# Designing a minibinder for a helical surface of FliS

A binder at this site on FliS, a flagellar secretion chaperone from Arsenophonus, faced a mixed chemical problem. The mostly helical surface placed leucines and isoleucines close to glutamates, a lysine and other polar groups. Covering hydrocarbon releases water and is generally favorable, whereas taking water away from a polar group is costly unless that group finds a new partner. The binder had to reconcile these demands within 66 residues.

Target sequence: MNSSTVETMYAQVDIESQILNASPYQLVQILYKEALSALKRAVIFVEQNNIQQKNNAISKAIAIIGEGLNGGIDREKGGEIGENMALLYDYMIRELLHASLHNDVDRIQHVIKLLTDSAQTWAQLNDPARKSNEQ

Starting binder: MKKEIRKELEEMYEEIKASGDLRFTLGFFLLLLMFDNAETDAEQLEDRAFGKRYFRAFKEEQARRQ

All structures and binding outcomes described here came from computational prediction rather than measurement. Each variant made one substitution in the reference, meaning the best design up to that point, and was compared with it. The first reference was the starting binder, which had no reliably predicted position on FliS.

## The face of the second helix

N37→D, in the binder's second helix, made the modelled interaction far stronger, and this variant became the reference. Where the asparagine design could not be placed with confidence, the aspartate formed a salt bridge with target K60. The two side chains are almost the same size and shape, so the negative charge was the likely source of the gain.

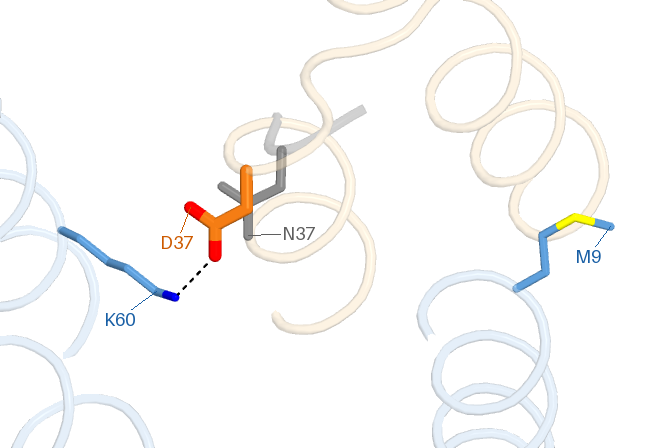
Binder N37→D beside target M9 and K60, with the old side chain in gray, the new one in orange and target residues in blue. In every panel, a dashed line is a polar contact in that particular model; only those that persist from model to model count as bonds in the text.

G27→L, earlier in the same helix, underperformed badly in silico. The glycine had only grazed target I19 and L27, and with leucine there was no dependable prediction of the complex. Those nonpolar neighbors might seem to invite a leucine, but glycine probably allowed a close approach that left no room for one.

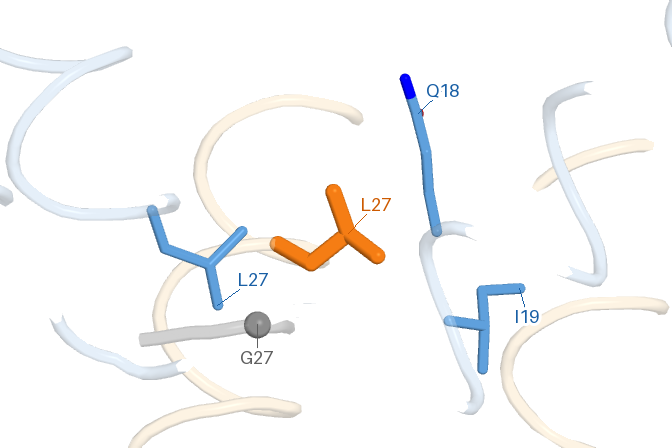
Binder G27→L with target Q18, I19 and L27.

F29→I, also in the second helix, was expected to hurt greatly. The phenylalanine had rested against target L31, I64, E67 and G68, whereas the isoleucine variant could not be reliably positioned. A target glycine leaves a shallow space that a flat ring can cover, and a shorter, branched side chain presumably fitted it poorly despite being hydrophobic.

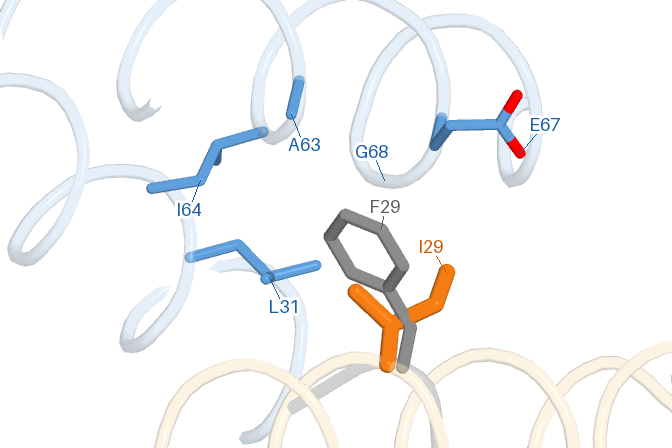
Binder F29→I with target L31, A63, I64, E67 and G68.

With F29→W, the modelled interaction became much weaker. Tryptophan kept the position aromatic, yet no trustworthy arrangement replaced the phenylalanine's contacts around target I64 and G68. The double ring may have been too large for the space, suggesting that shape mattered here as well as chemical class.

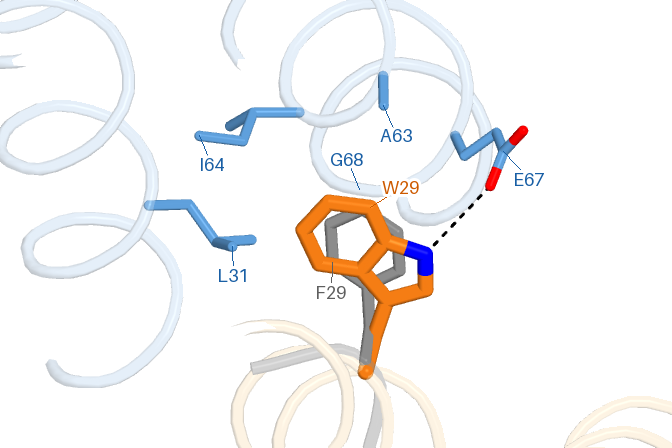
Binder F29→W among target L31, A63, I64, E67 and G68.

## Along the target stretch from Q12 to L27

F50→Y, in the binder's third helix, underperformed the reference in silico. Phenylalanine had lain against target E16 and I19. Tyrosine kept the E16 contact and hydrogen-bonded to the backbone of target E16 and L20, but gave up its packing with I19, against which binder L31 now settled. The new hydrogen bonds apparently did not repay the altered packing and the cost of taking a hydroxyl out of water.

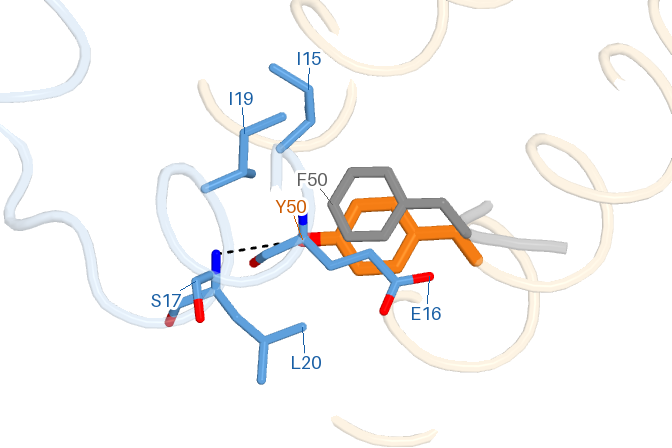
Binder F50→Y with target I15, E16, S17, I19 and L20.

G27→Y, back in the second helix, weakened the modelled interaction sharply. The glycine's light contact with target I19 and L27 gave way to a complex too uncertain to interpret. As with leucine, crowding was a plausible cause, since a rigid ring would need space where glycine had only a hydrogen.

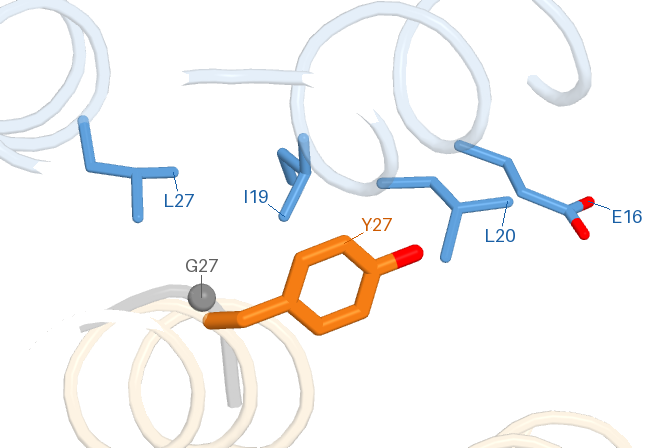
Binder G27→Y near target E16, I19, L20 and L27.

E46→M, in the third helix, was expected to hurt severely. The glutamate had leaned on target Q12 while sitting near the like charge of target E16. Removing that repulsion might have looked useful, but the methionine variant had no credible placement. The contacts did not explain so large a loss, although the acid may have served the binder's own fold.

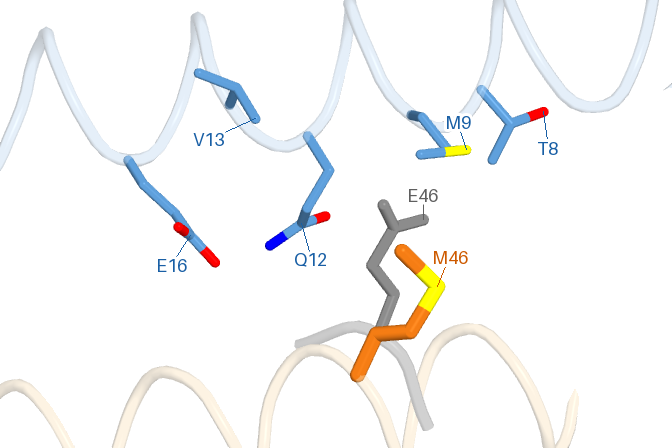
Binder E46→M with target T8, M9, Q12, V13 and E16.

R23→W, near the start of the second helix, underperformed by a wide margin in silico. Arginine had hydrogen-bonded to the backbone of target L20 and A22 and lain against target P24. With tryptophan, the binder's position became uncertain. A stiff ring with a single donor probably could not reproduce the reach of arginine's flexible chain and several donors.

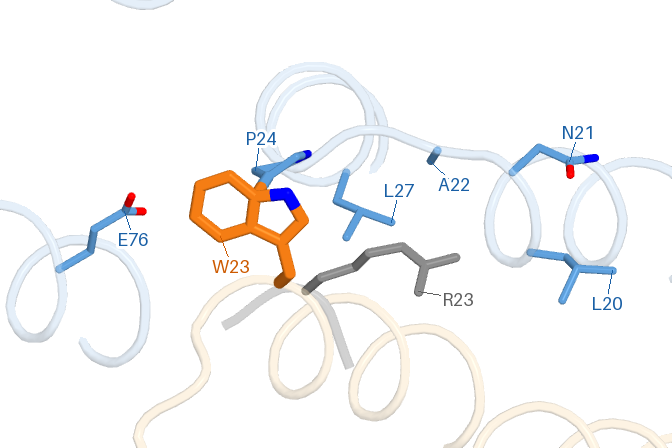
Binder R23→W with target L20, N21, A22, P24, L27 and E76.

After R23→L, the modelled interaction was far weaker. Leucine preserved the contact with target P24, but its side chain could not make the hydrogen bonds to the backbone of target L20 and A22. Because the packing survived, this variant pointed to arginine's polar tip as an important part of its contribution.

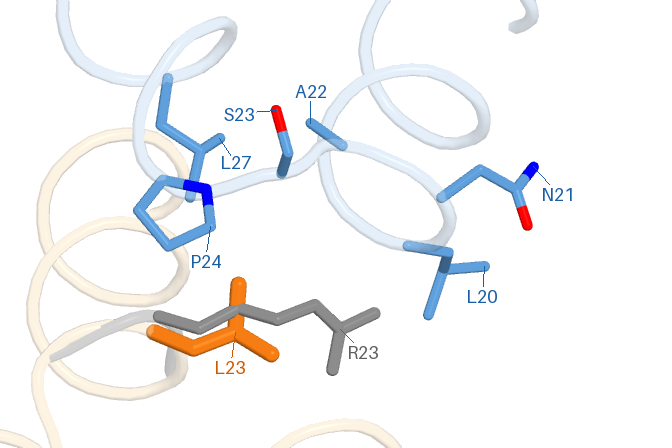
Binder R23→L beside target L20 through P24, and L27.

G27→F, one turn farther along the helix, fell far below the reference in silico. Glycine had brushed target I19 and L27, but the phenylalanine variant yielded no reliable complex. This argued against blaming the hydroxyl for the tyrosine result. Bulk was what leucine, tyrosine and phenylalanine shared, though a side chain as small as alanine was not tested.

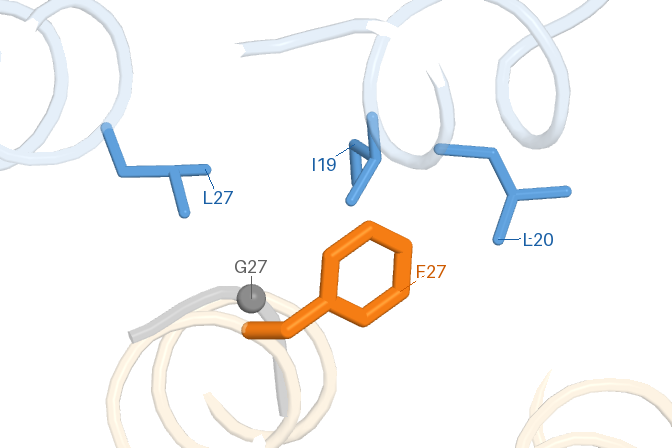
Binder G27→F with target I19, L20 and L27.

R23→P was expected to do considerable harm. The arginine's links to target L20, A22 and P24 were replaced by no well-defined binding arrangement. Proline may have disturbed the binder's helix, but a simpler reading covered tryptophan and leucine too: none offered a long side chain able to donate hydrogen bonds to two backbone carbonyls.

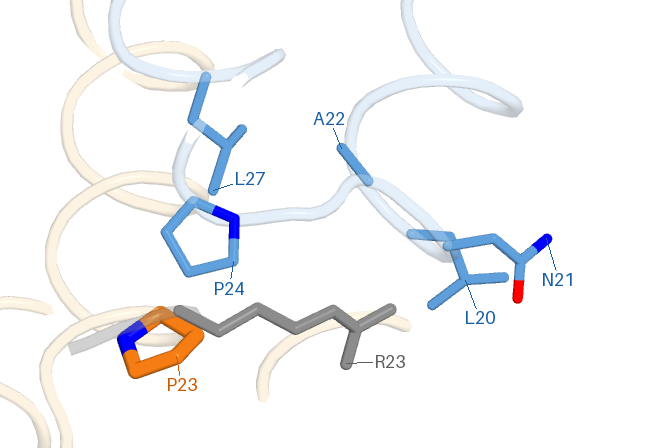
Binder R23→P near target L20, N21, A22, P24 and L27.

## The nonpolar patch around target L31

F29→Q made the modelled interaction much weaker. In place of the ring's firm contacts, glutamine only skimmed target L31, A63, I64, E67 and G68, and binder R23 lost its packing with target P24. A flexible polar amide seemed a poor cover for this surface. Together with isoleucine and tryptophan, it suggested a need for phenylalanine's particular size, flatness and nonpolar character.

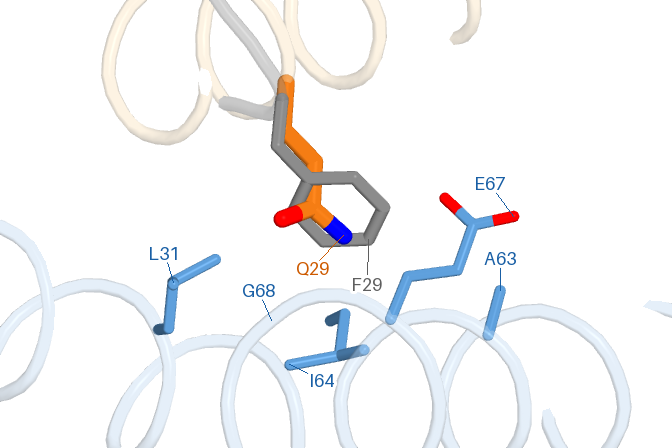
Binder F29→Q with target L31, A63, I64, E67 and G68.

L26→V, in the second helix, underperformed heavily in silico. Leucine had sat against target P24 and L27, while valine kept L27, lost P24 and met target L31 and I73. Gaining neighbors therefore did not guarantee a better fit. The shorter side chain may have shifted the helix on the target, and valine's branching near the backbone is also less favorable in helices.

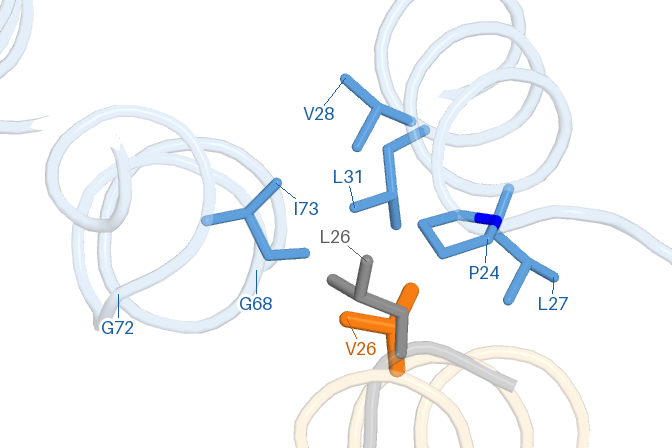
Binder L26→V among target P24, L27, V28, L31, G68, G72 and I73.

L30→S, in the middle of that helix, was expected to hurt substantially. Leucine had spanned target I19, L27, I30 and L31, of which serine retained only I19. Binder R23 also lost its packing with target P24, and binder D37 came near the like charge of target E34. The small polar side chain probably left the patch poorly filled and let the surrounding interface slip.

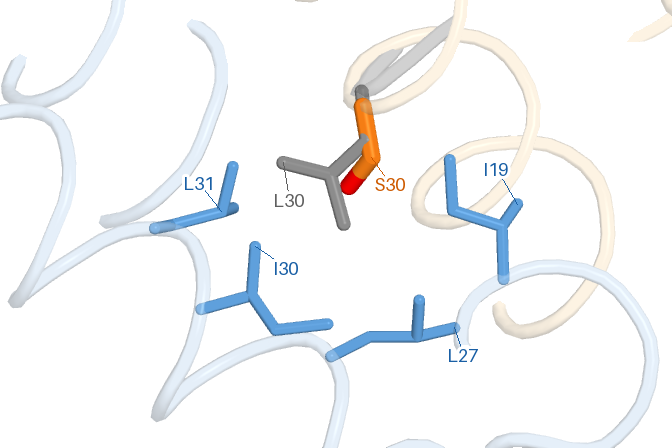
Binder L30→S with target I19, L27, I30 and L31.

## The flanks of the interface

E10→R, in the binder's first helix, outperformed the reference in silico and was carried forward alongside N37→D. The glutamate had made no consistent target contact, whereas arginine formed a salt bridge with target E67. Elsewhere, binder Y13 lost its hydrogen bond to E67, binder R23 lost its bond to the backbone of target A22, and binder E14 came near the like charge of E67. The new charge pair apparently outweighed these costs.

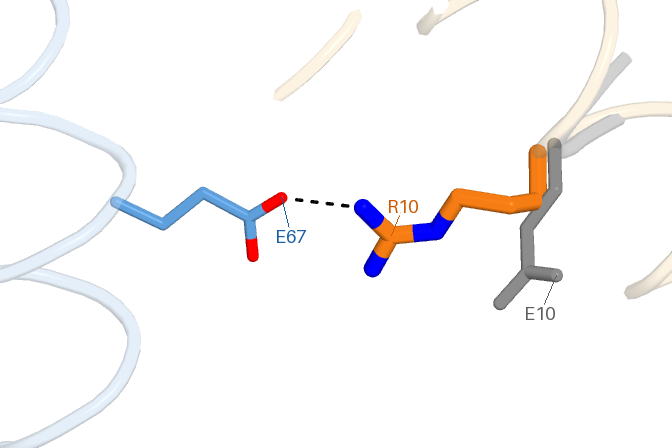
Binder E10→R beside target E67.

With L31→I, in the binder's second helix, the modelled interaction grew stronger, and the substitution joined the reference. Both side chains made only glancing contact with target I19, so the local contact did not explain the gain. However, binder R23 regained its hydrogen bond to the backbone of target A22, binder L26 met target V28, and binder M34 met target I15. The change in branching may have subtly reseated the helix.

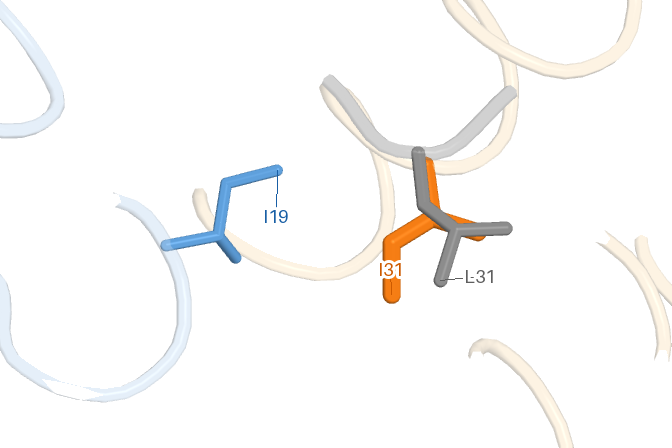
Binder L31→I beside target I19.

L33→H, farther along the second helix, underperformed markedly in silico. Leucine had rested on target I64. Histidine left that contact, lay against target E34 and K60, and hydrogen-bonded to E34. The loss suggested that nonpolar cover for I64 was worth more here than an added polar contact.

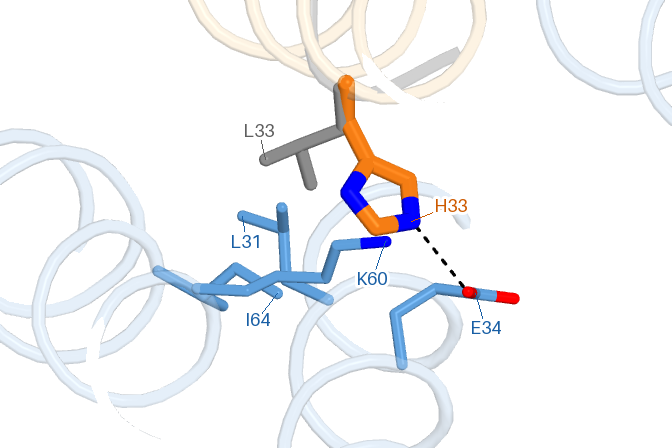
Binder L33→H with target L31, E34, K60 and I64.

L33→I left the modelled interaction about the same, so the reference kept its leucine. Isoleucine maintained the contact with target I64 and added one with target K60. Read alongside histidine, this implied that the position tolerated a different shape as long as an aliphatic side chain still covered I64.

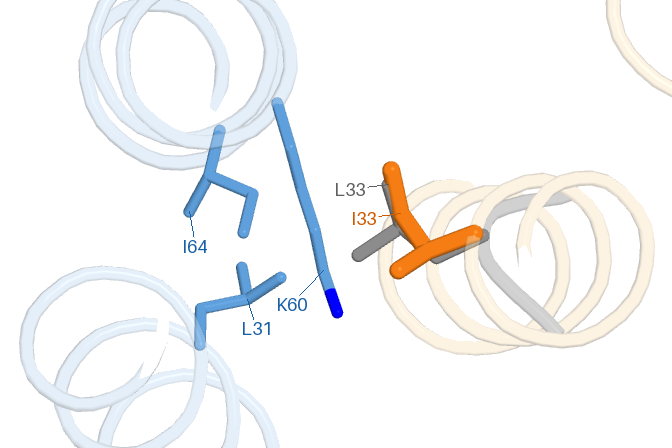
Binder L33→I with target L31, K60 and I64.

E46→D, in the third helix, was expected neither to help nor to hurt appreciably, and it was not retained. In this reference the glutamate made only faint contact with target Q12 and E16, as did the aspartate. The contrast with methionine suggested that charge or polarity mattered more than length, although the two substitutions were made in different references.

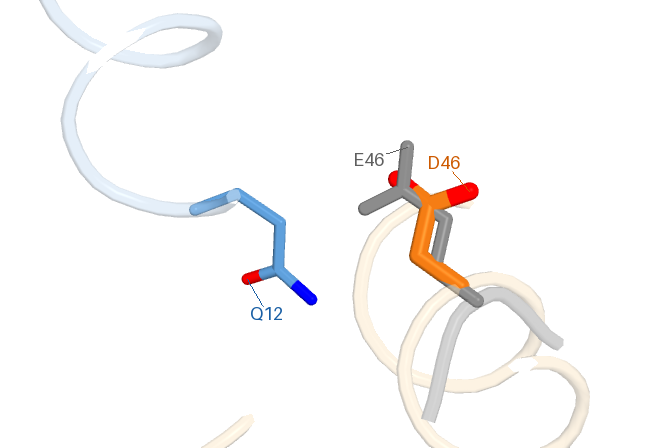
Binder E46→D beside target Q12.

## The interface as a whole

The best design combined N37→D, E10→R and L31→I. It far outperformed the starting binder in silico, and its interface was predicted with confidence.

Final binder: MKKEIRKELREMYEEIKASGDLRFTLGFFLILLMFDDAETDAEQLEDRAFGKRYFRAFKEEQARRQ

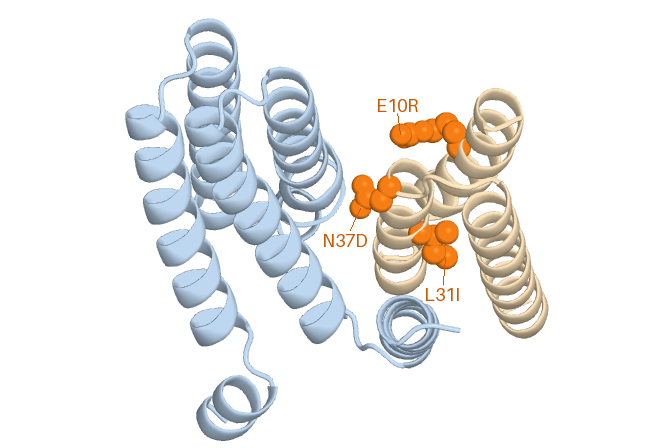
The whole final complex, with the target in pale blue, the binder in pale orange and the side chains that differ from the start as orange spheres.

The predictions favored a closely fitted nonpolar face on the binder's second helix. Phenylalanine at 29 covered target L31, I64, E67 and G68, leucine at 26 met target P24, L27 and V28, and leucine at 30 met target I19, I30 and L31. Binder position 33 accepted leucine or isoleucine against target I64, position 31 favored isoleucine over leucine, and position 27 did best as glycine. On the third helix, phenylalanine at 50 extended the cover over target I19 and L20.

Around that face, the predictions favored polar side chains with specific partners: aspartate at 37 for target K60, arginine at 10 for target E67, and arginine at 23 for the backbone of target L20 and A22. Either acid served at binder position 46. Binder D47 and R53 also paired with target Q12 and E16, respectively, although no variant tested their importance.

The binder changes to avoid, according to these predictions, were bulk at 27, a shorter side chain at 26, a different shape at 29, polar replacements at 29, 30, 33 or 50, and loss of the arginine at 23 or the acid at 46. Where a new hydrogen bond came at the expense of existing nonpolar packing, the predictions favored keeping the packing.